# Substitutions in a minibinder against a Sphingobium VOC domain protein

The target is a VOC domain-containing protein from an unclassified Sphingobium.

Target sequence: MVQAKFAFIKLIVGDLAGEQRFYEQAFGFTERGRFETAAFDEVILGQDGVDVTLMLLCYTDGRPLPDARVHGPTGFATDDIEIAHAVCVAAGASAKGPVLVVEGGIKVALLDDPEGHEIELCQFG

Starting binder: GDLLEEYLELLEEVKKYGLKDEVEAMETFIALYEKKQKKGMSKKIREIFIDAMKMQIKRYREALEEKKQ

The two are predicted to dock like this:
């Protein structure tokens, strides 16, 4: 029996360097690996102490950039959503409304990254 | 510090050239900074605000230069 773990998601991006810089600045990602092929360039981003990675993939073979909103937002947990939100905006995100308090006292906020990939910030405490 | 003065000077210039989204972001950031400073900021939190000011200064100066051209 094979056990599999959640390992990564990929975002398809148009400006690989710009999107990488955004995630490094907004969330403290660091580059863990890179592949350059005839079909695409890909960067693997990780956070210290987190096994799951975020991958950014840019087509280099002329394929069109897909709709950034095909899937739901990428979620990030934070101990201080006001600061996390401010850092995202400082790094280039667009706010999509205010911080909301939802059931259970959980705080959430939605943003778009610079290319329109949706981000959801969550503060559980 | 000199960084906060630079940031506030940039805000005035951003207002002058009508970059409304940037003005809103900068004024919201200042309000948060003042709120956290009133409650007392750790060194770690203060450095986060310093880094965020530097990111905005770089980005908004670039936006301002594009507007002027």
């Amino acid at each position: 029996m094979v056990q599999a773990k959640f390992a990564f998601i990929k975002l398809i991006v148009g400006d690989l360097a710009g999107e990488q810089r955004f995630y490094e600045q907004a969330f403290g990602f660091t580059e863990r690996g890179r592949f350059e092929t005839a079909a695409f360039d890909e960067v693997i981003l990780g956070q210290d102490g987190v096994d799951v990675t975020l991958m950014l993939l840019c087509y280099t073979d002329g394929r069109p950039l897909p709709d950034a909103r095909v899937h739901g937002p990428t979620g990030f947990a934070t101990d201080d959503i006001e600061i996390a939100h401010a850092v995202c905006v400082a790094a280039g995100a667009s706010a999509k409304g205010p911080v909301l308090v939802v059931e259970g006292g959980i705080k959430v906020a939605l943003l778009d990254d610079p290319e329109g990939h949706e981000i959801e910030l969550c503060q559980f405490g | 510090g000199d960084l906060l003065e630079e940031y506030l000077e940039l805000l005035e210039e951003v207002k002058k050239y009508g970059l409304k989204d940037e003005v809103e972001a900068m004024e919201t950031f200042i309000a948060l900074y003042e709120k956290k400073q009133k409650k007392g900021m750790s060194k770690k939190i203060r450095e986060i605000f310093i880094d965020a000011m530097k990111m905005q200064i770089k980005r908004y100066r670039e936006a301002l230069e594009e507007k002027k051209q």

All structures and binding outcomes here are computed predictions, not measurements.

## 1. L32M

The L32M variant is compared with the starting binder, and its predicted binding is about equivalent. L32, in the binder's second helix, rests against target E82. Methionine also reaches target H85 and V99, but the pose shifts and contacts elsewhere lapse, including that of binder F49 with target I83. Gains and losses may cancel, and leucine stays.

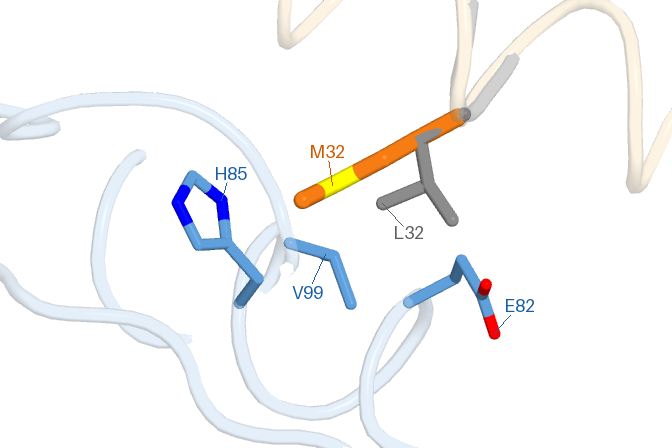
L32M near target E82, H85 and V99, with the old binder laid onto the new pose (old side chain gray, new orange, target blue). Each close-up shows one of several predicted models, with close polar atoms joined by dashes; some don't hold up in repeat predictions, and the text doesn't count them.

## 2. A52K

For A52K, the predicted binding outlook is strongly negative. A52, in the third helix, only grazes target A90, and with lysine no reliable complex emerges. A long, charged side chain probably cannot fit against this largely nonpolar surface.

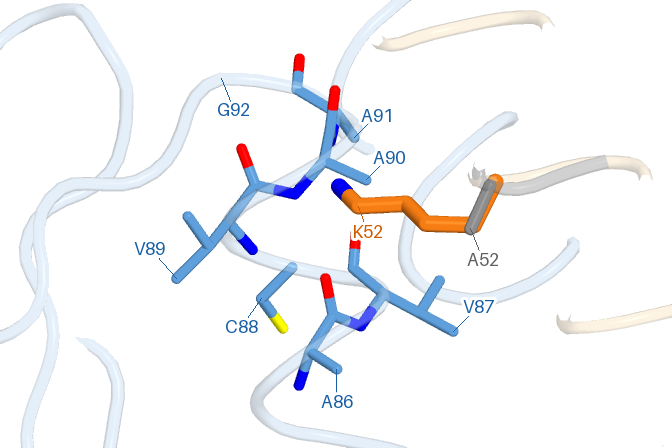
A52K laid onto the earlier pose, beside target residues A86 through G92.

## 3. K35H, I48F and A52Q

When K35H, I48F and A52Q are introduced, the modelled complex is far weaker, with no dependable pose. Histidine is a poor substitute for K35 in its salt bridge to target E82, while the other substitutions add bulk near target I83, V87 and A90. Any of them could be responsible.

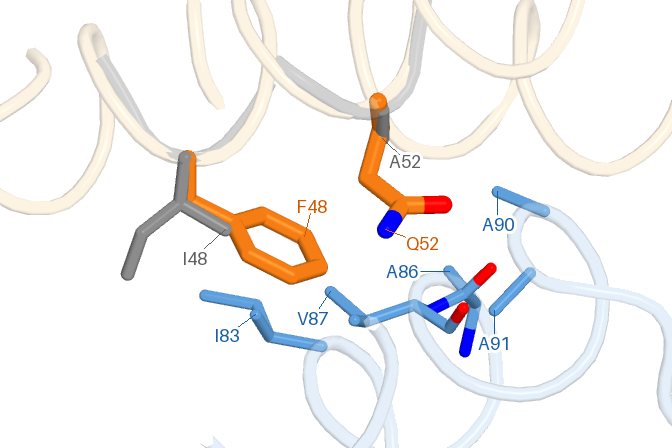
I48F and A52Q laid onto the earlier pose, near target I83, A86, V87, A90 and A91.

## 4. K36R

K36R is flagged as a predicted affinity gain. Like lysine, arginine at this second-helix position forms salt bridges with target D80 and E82 and lies against I83, but it also packs against E82. Its broad guanidinium group may suit the paired carboxylates, although the pose shifts and rearranges other contacts too. This becomes the working design.

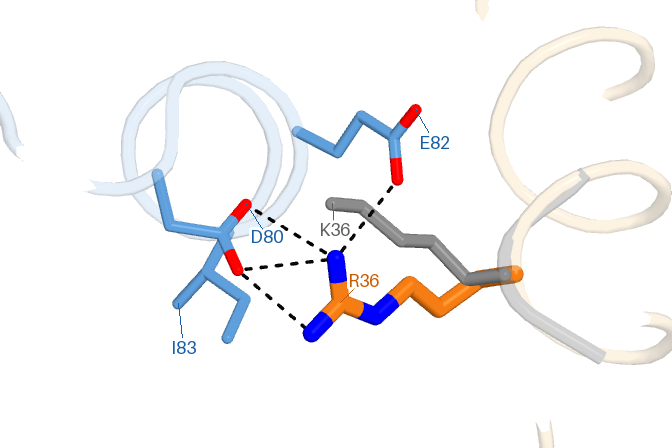
K36R with target D80, E82 and I83, the old binder laid onto the new pose.

## 5. L8K

If L8K is introduced, the predicted verdict for binding is impairment. Neither side chain at this first-helix position keeps in contact with the target, though binder M55 loses touch with target G92. The contacts offer little explanation; leucine may help support the binder's fold.

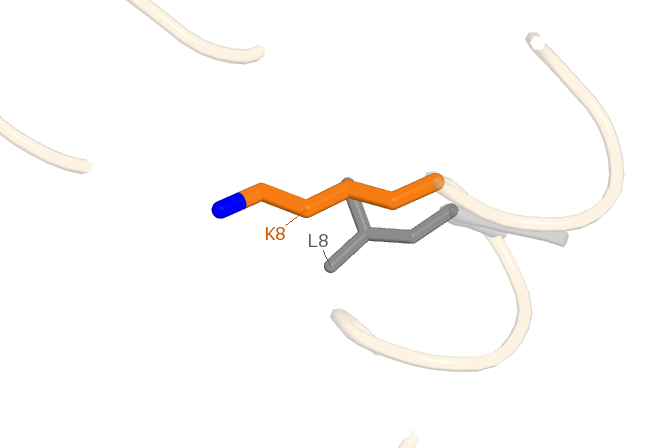
L8K, with no target residue close enough to be drawn.

## 6. T28D and K39E

The variant with T28D and K39E is predicted to bind better than the working design. Both second-helix positions give up contacts: T28 its packing against target A95, and K39 its salt bridge to target E82. The pose shifts, bringing binder L32 against target E82, and binder I48 and F49 against target I83. This nonpolar packing may outweigh the losses. Both substitutions are carried forward, their separate contributions unknown.

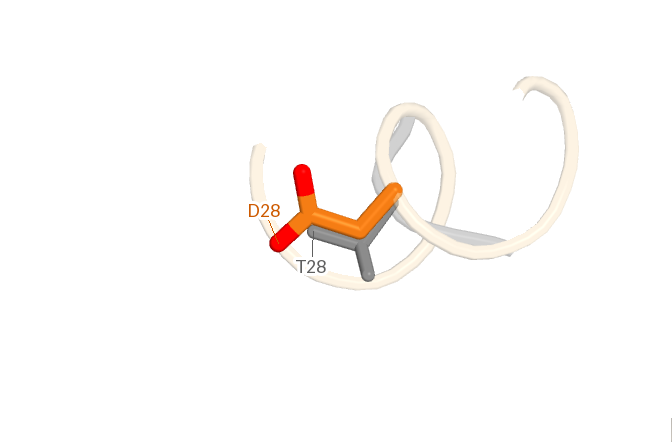
T28D, with the old binder laid onto the new pose and no target residue near enough to draw.

## 7. M55Q

For M55Q, the predicted outlook is negative. M55, in the third helix, spans target Q25, A90 and A91, whereas glutamine retains only Q25. A polar amide is presumably a poorer partner for the alanine methyl groups than methionine's nonpolar tip.

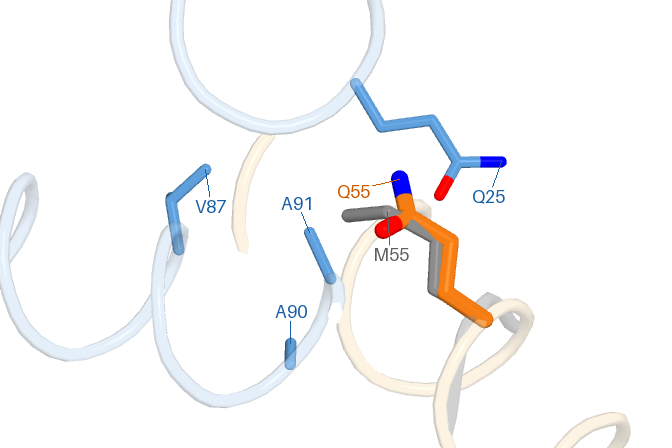
M55Q with target Q25, V87, A90 and A91.

## 8. R36K

When R36K restores the original lysine, the modelled complex is about as tight. The salt bridges to target D80 and E82 persist, and binder I45 replaces I48 against target I83. Either cation seems adequate here, so arginine's earlier advantage may depend on its surroundings. The working design keeps R36.

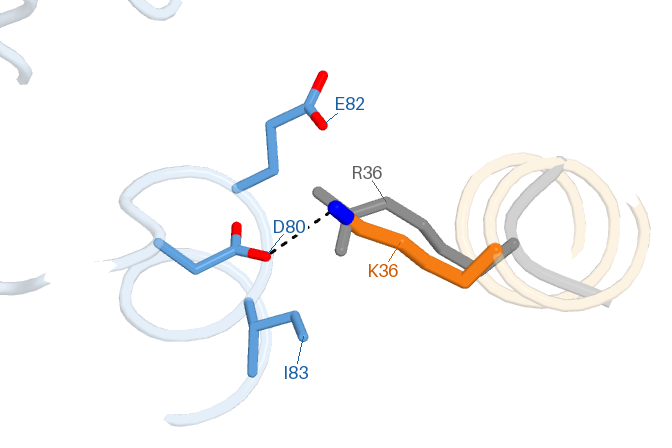
R36K with target D80, E82 and I83.

## 9. F29I, K35N and A52S

F29I, K35N and A52S together are flagged as a large predicted affinity loss. I29 settles against target A86 and V87, where phenylalanine only brushed A86, and S52 makes glancing contact with V87. Neutral N35 forfeits the salt bridge to target E82. That is a plausible cause, though it is not isolated, and a new bridge from binder K44 to target D79 does not rescue the variant.

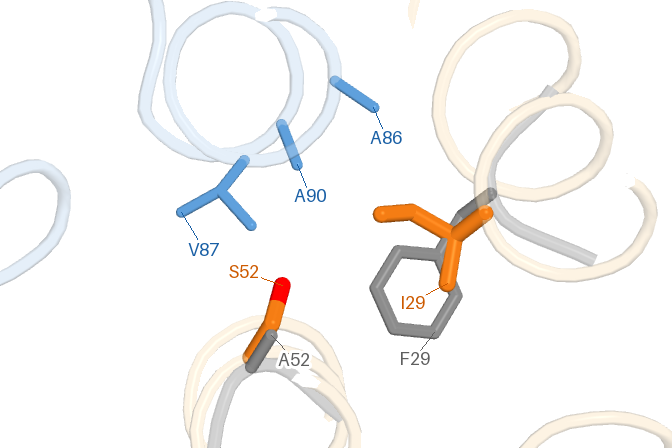
F29I and A52S near target A86, V87 and A90, the old binder laid onto the new pose.

## 10. F29A, I45L and M55K

If F29A, I45L and M55K are introduced, the predicted verdict is severe impairment. No credible pose is found. Lysine would bring charge to the target alanines that M55 covers, while removing the F29 ring could leave a cavity. The part played by I45L, near target I83, cannot be separated from these.

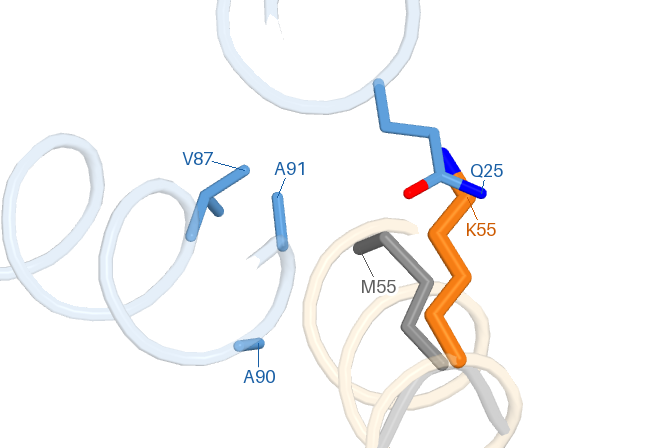
M55K laid onto the earlier pose, near target Q25, V87, A90 and A91.

## 11. F29L, R36E and F49Y

The variant with F29L, R36E and F49Y is predicted to bind far worse than the working design, and its placement is uncertain. E36 would face target D80 and E82 with like charge, making repulsion a likely contributor. The smaller residue at 29, or tyrosine's hydroxyl near target I83, could also matter.

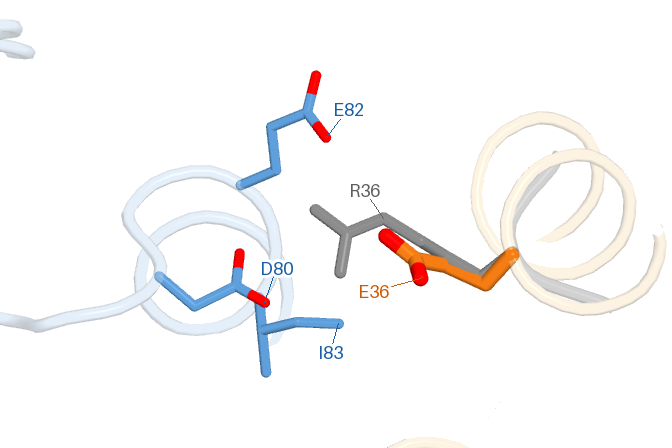
R36E laid onto the earlier pose, near target D80, E82 and I83.

## 12. K35R

For K35R, the predicted outlook is neutral. Arginine preserves the salt bridge to target E82, suggesting that charge matters more here than side-chain shape. K35 stays.

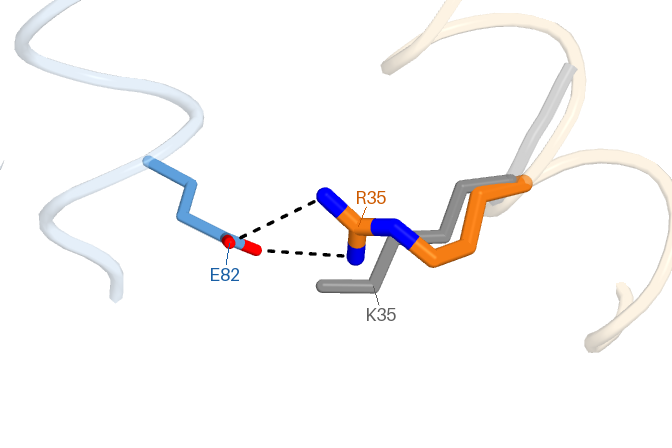
K35R with target E82.

## 13. A25N, E39Q and K43E

When A25N, E39Q and K43E are introduced, the modelled complex is tighter. In the second helix, N25 packs against target V89, which alanine scarcely reached. Positions 39 and 43 make no lasting target contact before or after. The added packing may help, but so may the redistributed charge. All three enter the working design.

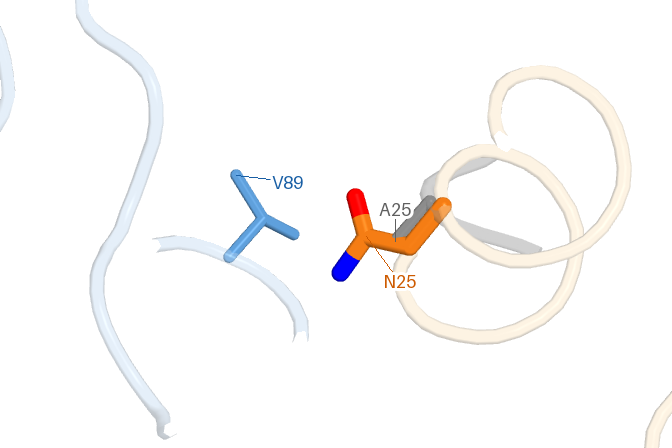
A25N with target V89.

## 14. F29M and I45R

F29M with I45R is flagged as a predicted affinity loss. M29 packs against target A86, and R45 turns isoleucine's slight contact with target I83 into fuller packing while adding a salt bridge to D80. Binder R59, however, loses target G92. The new contacts do not explain the decline; the original hydrophobic residues may support the binder's helices better.

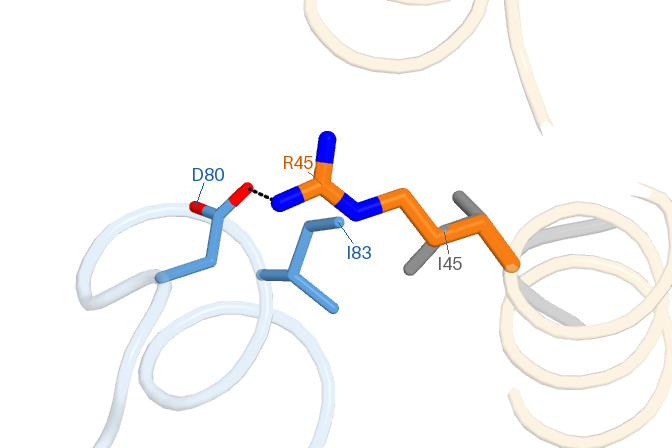
I45R with target D80 and I83.

## 15. K38R

If K38R is introduced, the predicted verdict is essentially no change. Neither side chain at this second-helix position engages the target steadily, and the charge is conserved. K38 stays.

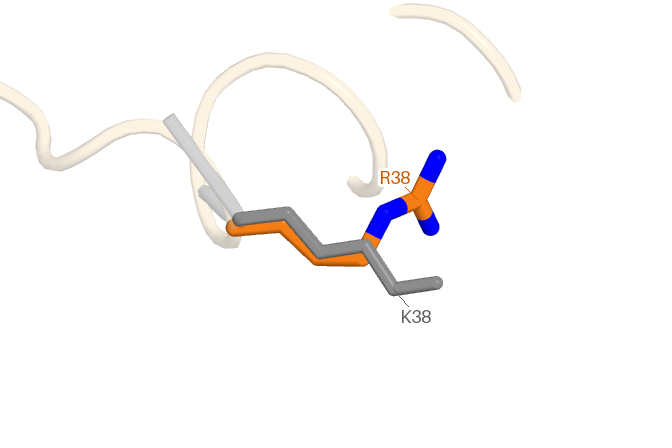
K38R, with no target residue within drawing range.

## 16. R36S

The R36S variant is predicted to bind far worse than the working design, and yields no trustworthy pose. Serine has neither the charge to pair with target D80 and E82 nor the length to cover I83. Since lysine serves here, the requirement appears to be a long cation.

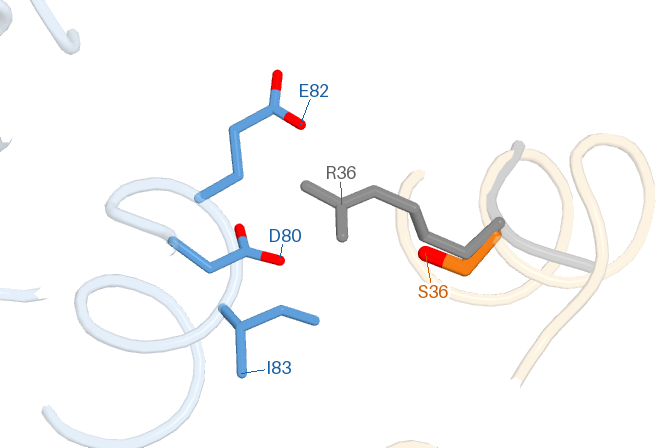
R36S laid onto the earlier pose, near target D80, E82 and I83.

## 17. I48W and M55L

For I48W with M55L, the predicted outlook is strongly negative. W48 extends beyond target I83 to A86 and V87, and L55 retains methionine's partners, target Q25, A90 and A91. Contacts alone do not account for the result: the bulky indole might crowd the interface, or branched leucine might fit less well.

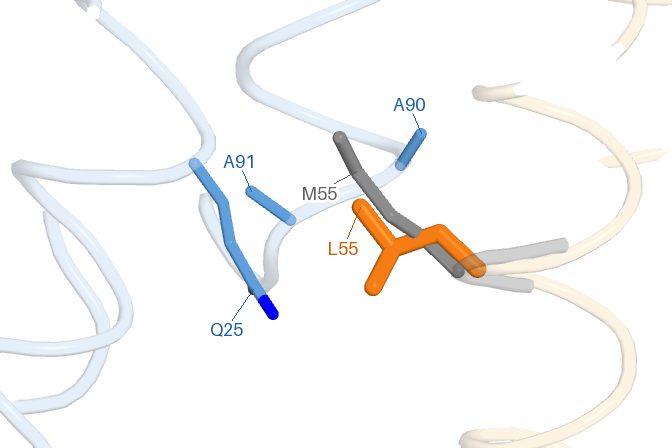
M55L with target Q25, A90 and A91.

## 18. I45V, A52T and R59K

When I45V, A52T and R59K are introduced, the modelled complex is weaker. V45 packs against target I83, and T52 skims A86, V87 and A90. K59 keeps arginine's hydrogen bond to the target A90 backbone but loses its packing against A91 and G92. That loss may contribute, though no substitution is isolated.

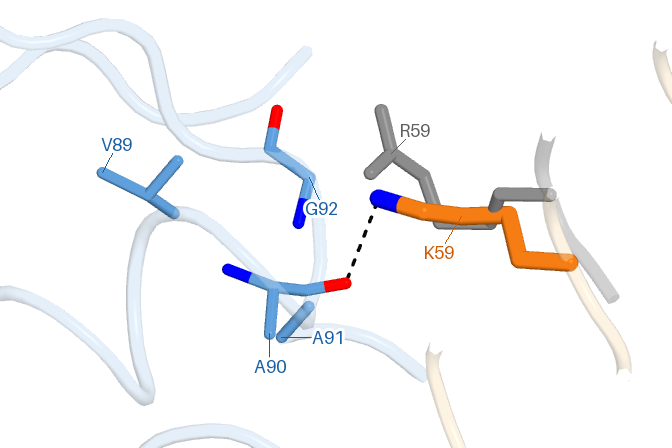
R59K with target V89, A90, A91 and G92.

## What the predictions favor

The best design overall is variant 13, which differs from the start by A25N, T28D, K36R, K39Q and K43E. It is predicted to bind far better than the starting binder, with a confidently modelled interface.

Final binder: GDLLEEYLELLEEVKKYGLKDEVENMEDFIALYEKRQKQGMSEKIREIFIDAMKMQIKRYREALEEKKQ

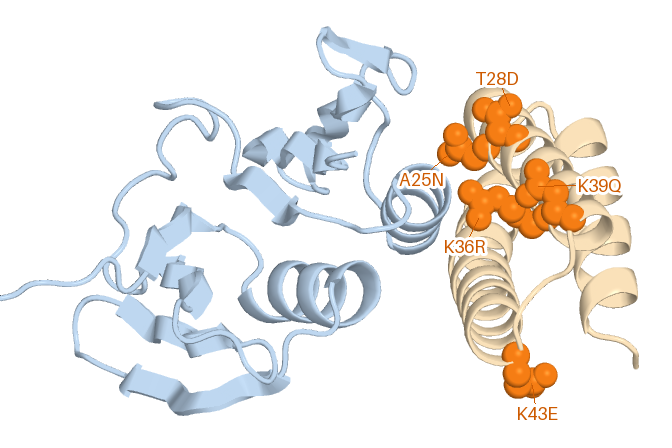
The final complex, with the target pale blue, the binder pale orange and side chains that differ from the start as orange spheres.

At the target's acidic D80 and E82, the predictions favor long cations at binder positions 35 and 36, either lysine or arginine, with L32 packed against E82. Along the adjoining target helix they favor mostly nonpolar coverage: binder I48 and F49 on I83, and flexible M55 across A90, A91 and nearby Q25. Binder N25 against target V89, Q56 against A90, and R59 on the A90 backbone, A91 and G92 complete the interface.

The predictions disfavor serine at binder position 36, glutamine at 55, and lysine at 52 or 8. Position 52 seems best left as alanine. Replacing F29 or I45, enlarging I48 and removing the charge at 35 also look risky, although each was tried only alongside other substitutions. Extra contacts alone are a poor guide: this target appears to want complementary charge beside closely fitted nonpolar packing.